# A nanobody against a Streptomyces CdiI immunity protein

The target was a CdiI immunity protein domain-containing protein from Streptomyces.

Target sequence: MHFGVVVAILYCVQFSRELGESEVERIARMMLEQPFYDLTTEEEYASITAALAEDSWDRDLSWQPHDESSVRDFLRRLLERLDELRPWREPPFRALGLDR

Starting nanobody, numbered sequentially rather than by an antibody scheme: EVQLQASGGGLVQAGGSLRLSCAASGRTDSLFIGAWFRQAPGKEREFVTAIILFSKQTSYTDSVKGRFTISRDNAKNTVYLEMNSLKPEDTAVYYCATSTTPDPEGISNPELYNYWGQGTQVTVSS

Structure prediction before any mutation:
Amino acid sequence: MHFGVVVAILYCVQFSRELGESEVERIARMMLEQPFYDLTTEEEYASITAALAEDSWDRDLSWQPHDESSVRDFLRRLLERLDELRPWREPPFRALGLDR
Amino acid sequence: EVQLQASGGGLVQAGGSLRLSCAASGRTDSLFIGAWFRQAPGKEREFVTAIILFSKQTSYTDSVKGRFTISRDNAKNTVYLEMNSLKPEDTAVYYCATSTTPDPEGISNPELYNYWGQGTQVTVSS
């Protein structure tokens, strides 16, 4: 589990006015094509799931404008979108680079 | 709490190479930026380079571009600084630092960084 996945997602959407469907799609595609922290997509998915299971986040997220309620809703929709895009690519396809 | 341990410094002749390591331990699951700063005697601590840990995106101060390379190994929670074509003006104590607060416009500001290593001496003789 790696809360840094949530931080990376927030960094990527910090300038978006709303966390809408276009941002869900963009981030989902980004996670499939260029995994954060060299994690697998399954590890990223598990990290988001674990973050959502925490009752409150004890990290400083004040550097970005979206409130925690909006972020949690965005992460749930992101997981739903990732599920719609299954099956995901597995190693070694990431190492070979022809399939994203 | 995060602890940083910098290592790999030493004495080298101009034109030589060194590789510095910075290992992080403790609560490492929210680290965002790994960076190197340096401080020569009587001078202010200055930014050298940083890497955004999730993406490998890097930034370098102009005087080291093309000679220094920052990299990271997230599995080992370690950031590296490979220094080539070293010059006497690179002589300094090199400090690694990390931040849990992503601020790409503040990446060169030492106040962004929550945690600091003790430093490792690099001495480049002519």
């Amino acid at each position: 589990m790696h809360f840094g996945v949530v931080v990376a997602i927030l960094y990527c959407v910090q300038f978006s006015r709303e966390l809408g469907e276009s941002e869900v799609e963009r981030i989902a595609r980004m996670m499939l094509e260029q995994p954060f922290y060299d994690l697998t997509t399954e590890e990223e998915y598990a990290s988001i799931t674990a973050a959502l299971a925490e009752d409150s986040w004890d990290r400083d997220l004040s550097w970005q404008p979206h409130d925690e309620s909006s972020v949690r809703d965005f992460l749930r929709r992101l997981l739903e979108r990732l599920d719609e895009l299954r099956p995901w690519r597995e190693p070694p396809f990431r190492a070979l680079g022809l399939d994203r | 709490e995060v602890q940083l341990q910098a290592s790999g410094g030493g004495l080298v002749q101009a034109g030589g190479s060194l590789r510095l390591s910075c290992a992080a331990s403790g609560r490492t699951d929210s680290l965002f930026i790994g960076a190197w700063f340096r401080q020569a005697p009587g001078k202010e601590r200055e930014f050298v380079t940083a890497i955004i840990l999730f993406s490998k995106q890097t930034s370098y101060t102009d005087s080291v571009k093309g000679r220094f390379t920052i990299s990271r190994d997230n599995a080992k929670n370690t950031v590296y600084l490979e220094m080539n074509s070293l010059k006497p003006e690179d002589t300094a104590v090199y400090y690694c630092a990390t931040s849990t607060t992503p601020d790409p416009e503040g990446i060169s500001n030492p106040e962004l960084y929550n945690y600091w290593g003790q430093g490792t001496q690099v001495t480049v003789s002519s």

Nothing was measured in the lab: every structure and outcome here was a computed prediction.

## The binder's CDR loops and the target's D58–W63 loop

The takeaway for S30K with T101S was that predicted binding deteriorated sharply. In the starting design, the first template, S30 of CDR1 had grazed target F3, G4 and R59, while T101 of CDR3 lay against target W63. The mutant could not be docked reliably. Lysine may have been repelled by R59, or threonine's methyl group missed, but the two effects could not be separated.

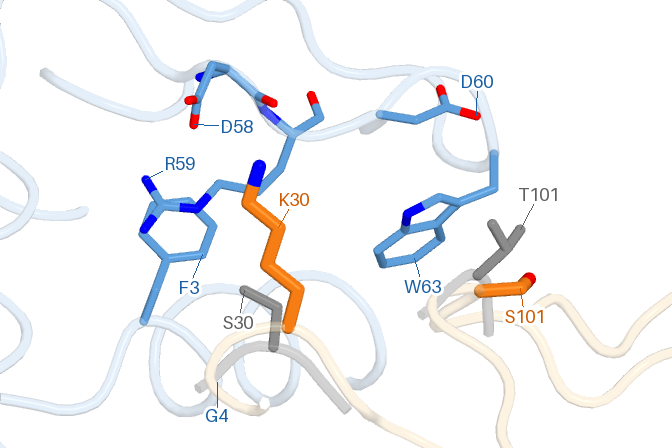
S30K and T101S laid onto the earlier pose near target F3, R59 and W63, with old side chains gray, new ones orange and target residues blue. Here and below, any dashes link polar atoms that lie close in one sampled model; the text follows the consensus of the predictions, so the two can differ.

My read on R27K in CDR1 was probably no real difference in predicted affinity. Lysine kept arginine's salt bridge to target D58, so either positive side chain seemed to serve. An unfavorable approach to target R59 disappeared, as did a contact between binder F54 and target C12. The template kept R27.

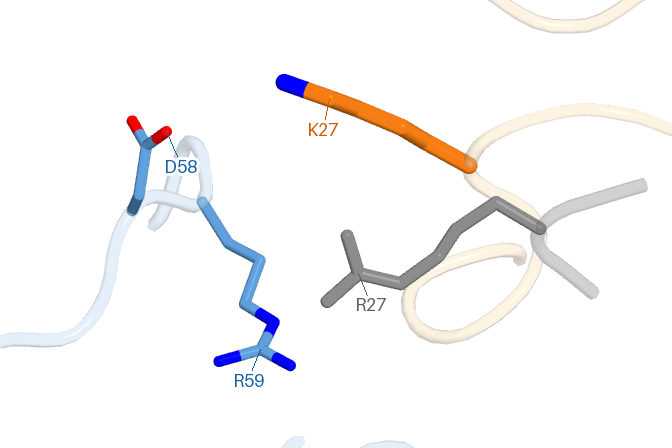
R27K beside target D58 and R59.

Incorporating D29H and K56R was predicted to reduce affinity greatly. D29 of CDR1 had formed a salt bridge with target R59 and backbone hydrogen bonds with target H2 and G4, whereas K56 of CDR2 only brushed target D38. No dependable complex emerged. Losing the negative charge at 29 was a plausible cause, though not an isolated one.

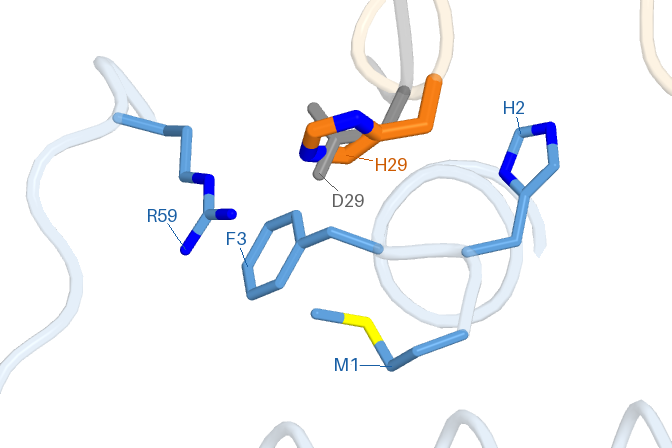
D29H laid onto the earlier pose near target H2, F3 and R59.

## CDR1 and CDR2 along the target's helix and Y37 loop

D29N with F54D was annotated as strongly affinity-reducing in the prediction, with no trustworthy placement. F54 of CDR2 had nestled among target A8, Y11, C12, F36 and Y37, its backbone hydrogen-bonded to that of Y37. Aspartate put a charge into this largely nonpolar patch, while asparagine removed the charge facing target R59. Either could have been costly.

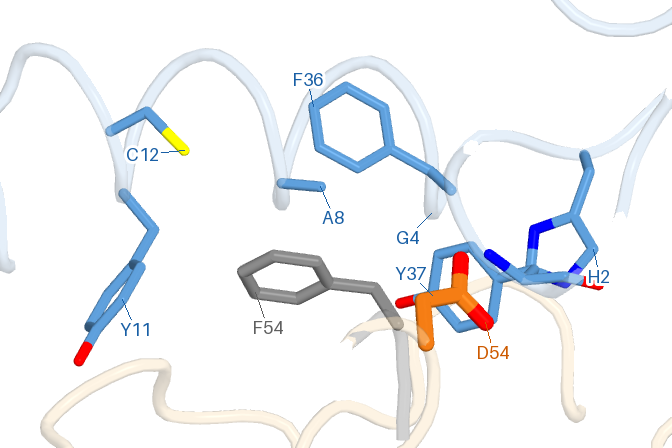
F54D laid onto the earlier pose near target A8, Y11, C12, F36 and Y37.

For F32I with N109R, the takeaway was that modelled binding improved. In CDR1, isoleucine retained phenylalanine's contacts with target V7 and Y11 and added W63, suggesting that a branched aliphatic group suited this surface. Position 109 in CDR3 made no lasting contact before or after, although an indirect contribution remained possible. Binder D29 gained packing against target F3 but lost its bond to H2, and binder L31 and L53 loosened from target Y37. This mutant became the template.

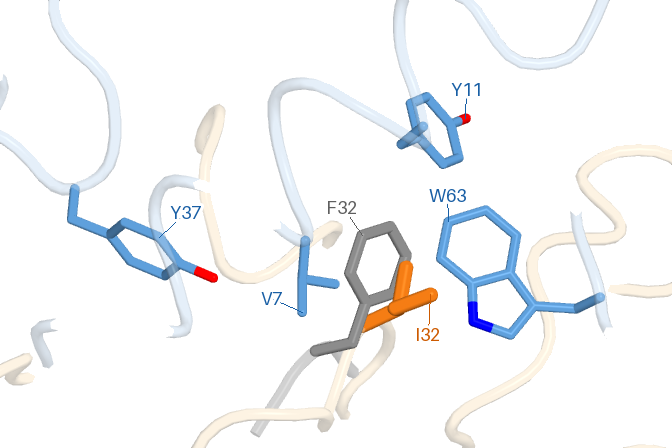
F32I among target V7, Y11, Y37 and W63.

I read D29G with L31T, both in CDR1, as a probable large loss in predicted affinity. Glycine had no side chain to meet target F3 or R59, and it may have made the loop floppier. L31 had only skimmed target Y37. The mutant's position on the target was uncertain.

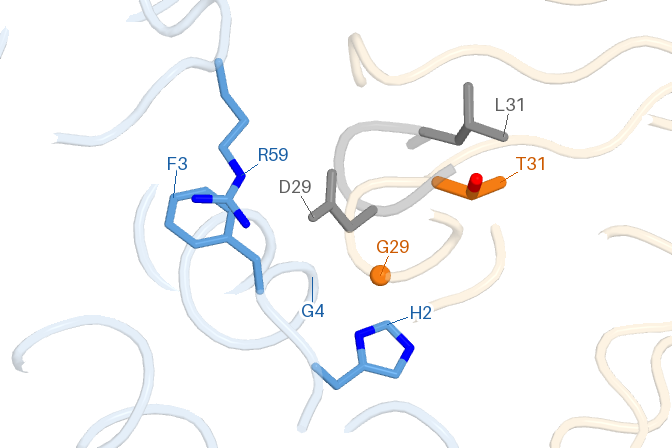
D29G and L31T, with target H2, F3, G4 and R59.

Introducing S30W and F54K was expected to cut affinity steeply, and no credible arrangement was found. Tryptophan may have been too bulky where serine had lightly met target V7 and R59. Lysine replaced the ring lying against target A8, Y11, F36 and Y37. Both charges tried at 54 thus accompanied large losses, consistent with a nonpolar site, though neither was tested alone.

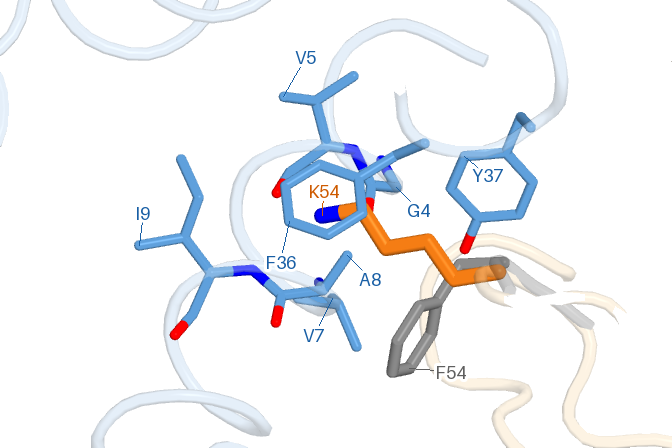
F54K laid onto the earlier pose near target A8, F36 and Y37.

## Around target D58, W63 and Y37

The computed annotation for R27S with P102R was strongly affinity-reducing. R27 had held target D58 through a salt bridge and a hydrogen bond to its backbone, and P102 of CDR3 had rested against target Y11 and W63. Serine lacked arginine's reach and charge, while arginine lacked the compact proline ring that suits aromatic faces. The mutant yielded no reliable complex to distinguish these explanations.

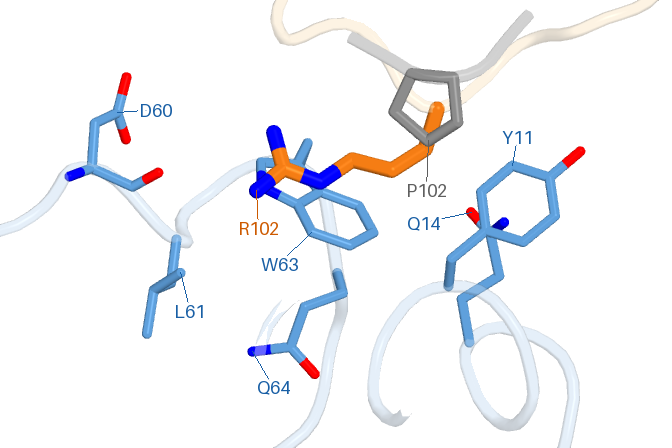
P102R laid onto the earlier pose near target Y11, Q14 and W63.

With L31G and L53M, the takeaway was that predicted binding deteriorated. Both positions, in CDR1 and CDR2 respectively, only grazed target Y37 before and after. Elsewhere, binder I32 lost its packing against target Y11 while binder P104 gained some. Glycine might have loosened CDR1, but the contacts gave no clear explanation.

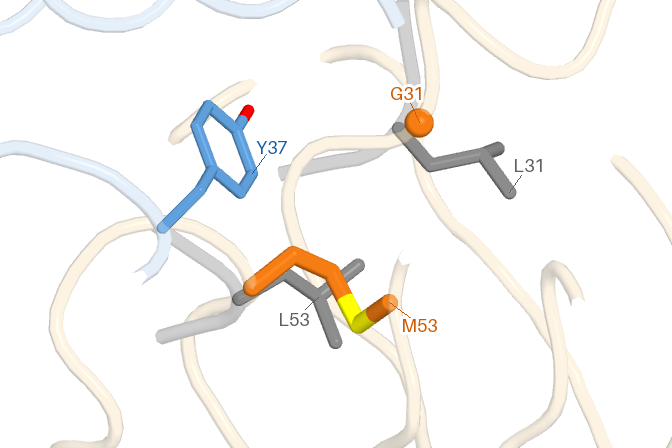
L31G and L53M beside target Y37.

My reading of N114T was probably no real change in computed affinity. Neither side chain at this CDR3 position engaged the target steadily, and the template kept N114.

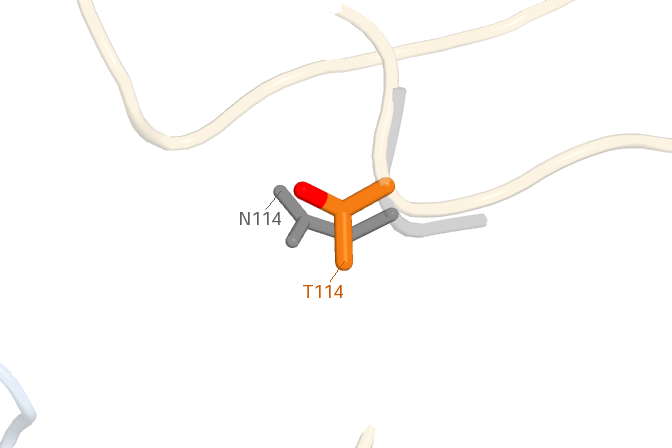
N114T, with no target residue close enough to be drawn.

## The target's charged residues R59 and D38

Incorporating D29T and S30K was predicted to lower affinity severely, leaving the binding geometry unresolved. D29 had contacted target F3 and paired with R59, which S30 also brushed. Together the mutations removed a negative charge and added a positive one near that arginine, a plausible electrostatic penalty.

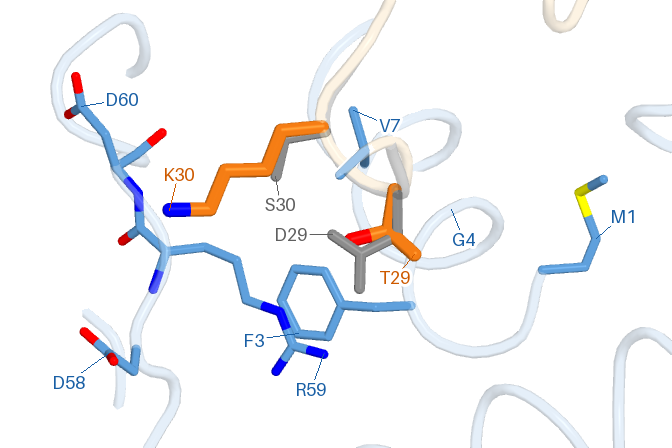
D29T and S30K laid onto the earlier pose near target F3, V7 and R59.

K56H earned a predicted annotation of affinity-enhancing. In the current template, this CDR2 lysine had formed a salt bridge with target D38, and histidine made a hydrogen bond there instead. The gain belonged to this mutation alone, although the contacts did not explain why the exchange helped. H56 entered the template.

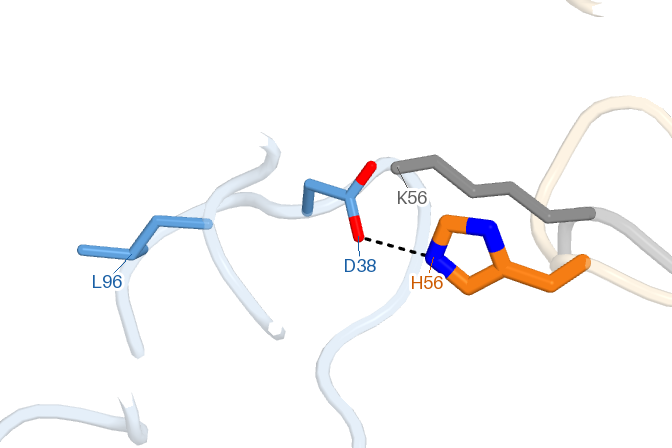
K56H with target D38 and L96.

The takeaway for D29M with P102Y was a steep fall in modelled binding. The nanobody shifted, and M29 met target H2 and L39 rather than F3 and R59. Y102 kept proline's partners, target Y11 and W63, and added V7. Binder Q57 gained a hydrogen bond to Y11, but binder I32 lost both Y11 and W63. The new contacts apparently did not compensate for those lost.

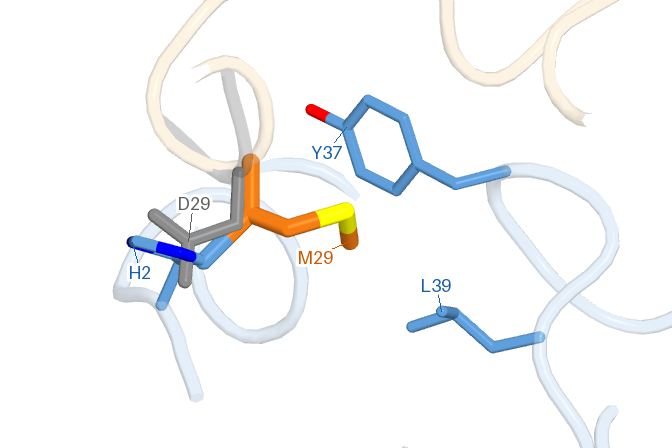
D29M near target H2, Y37 and L39, with the old binder laid onto the new pose.

My read on D29G with L31R was probably a large drop in predicted affinity, with no convincing docked structure. Glycine again removed the side chain serving target F3 and R59, while arginine replaced a leucine at the edge of target Y37. Every replacement of D29 had accompanied a large loss, though always alongside another mutation.

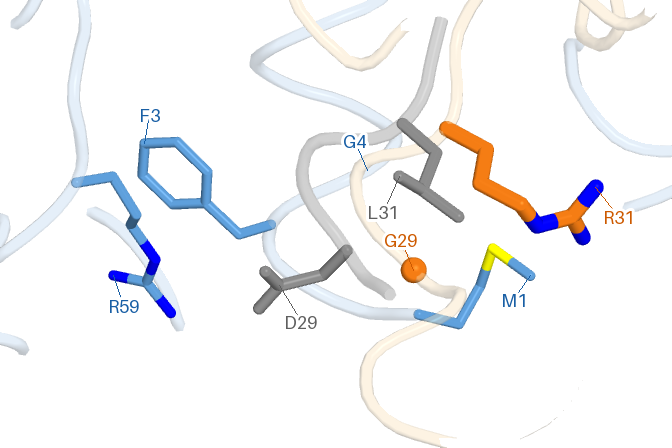
D29G and L31R, with target M1, F3, G4 and R59.

## CDR contacts around target Y11

Incorporating S55M and P104E was predicted to boost affinity. Neither original residue had a steady contact in the template. M55 of CDR2 lightly reached target Y11, C12 and F36, and E104 of CDR3 hydrogen-bonded to Y11. A carboxylate is a good acceptor for a tyrosine hydroxyl, and methionine suits a nonpolar rim, so either may have helped. Both were carried forward.

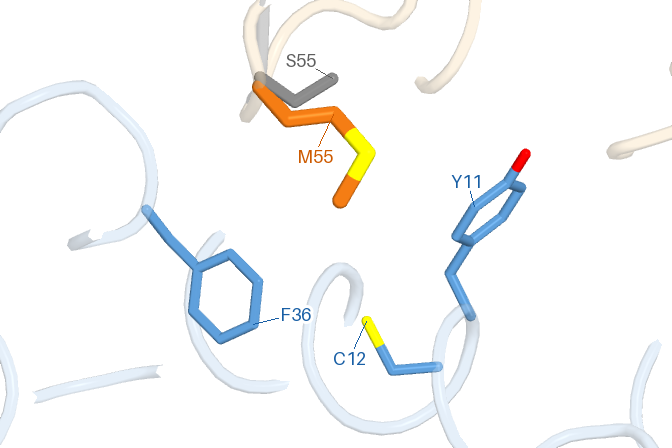
S55M beside target Y11, C12 and F36.

The annotation for I33Y, H56K and T101Y together was affinity-enhancing, as computed. In CDR1, Y33 stacked up against target Y11 and hydrogen-bonded to it, where isoleucine had made no steady contact. Y101 turned a glancing touch on target W63 into packing and hydrogen-bonded to target D60. Binder E104 also settled against Y11. The restored K56 only grazed target D38, giving up histidine's hydrogen bond. Since histidine had been favored when tested alone, the tyrosines were the likelier source of the gain. All three mutations were kept.

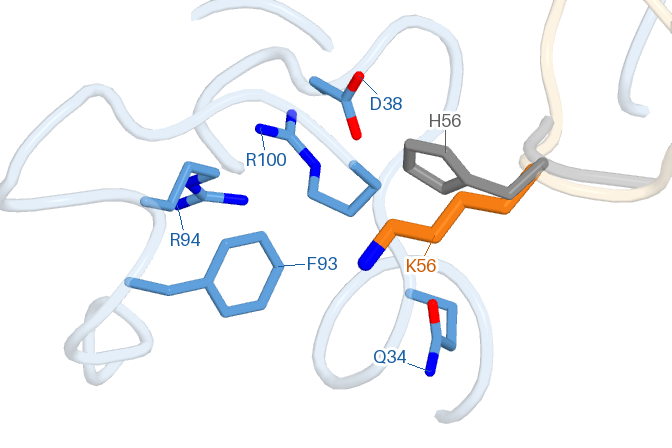
H56K with target Q34, D38 and R94.

## What the target wanted

That mutant was the best overall, with a confidently modelled interface and far better predicted binding than the start. It carried F32I, I33Y, S55M, T101Y, P104E and N109R.

Final sequence: EVQLQASGGGLVQAGGSLRLSCAASGRTDSLIYGAWFRQAPGKEREFVTAIILFMKQTSYTDSVKGRFTISRDNAKNTVYLEMNSLKPEDTAVYYCATSTYPDEEGISRPELYNYWGQGTQVTVSS

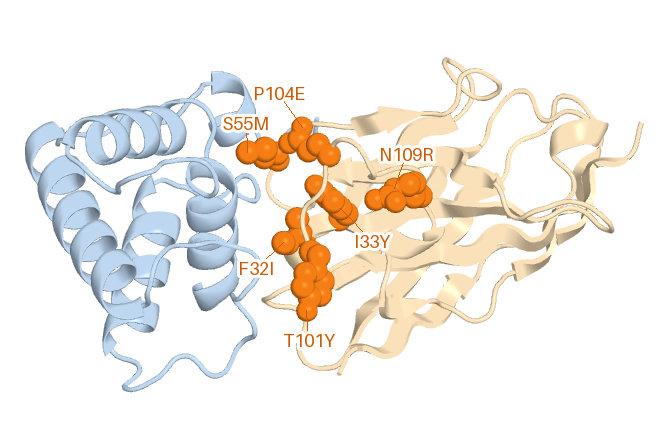
The final complex, with the target pale blue, the binder pale orange and side chains that differ from the start as orange spheres.

The predictions favored surrounding target Y11 with nonpolar surface from binder I32, I52, F54 and P102, plus hydrogen-bonding partners in Y33 and E104. They favored an aromatic ring at binder 54, between the helix and target F36 and Y37. Target W63 was covered by binder I32, P102 and Y101, whose tyrosine also reached target D60.

Around this core, the favored design kept aspartate at binder 29 for target R59 and a positive residue at 27 near target D58, although its final link there was a hydrogen bond to the backbone. Framework R72 and N74, never varied, held target D38 and Y37.

The predictions argued against replacing D29, charging position 54, placing large residues at 30 or 102, and substituting L31. Each warning rested on combined mutations, so it marked a risk rather than an isolated cause.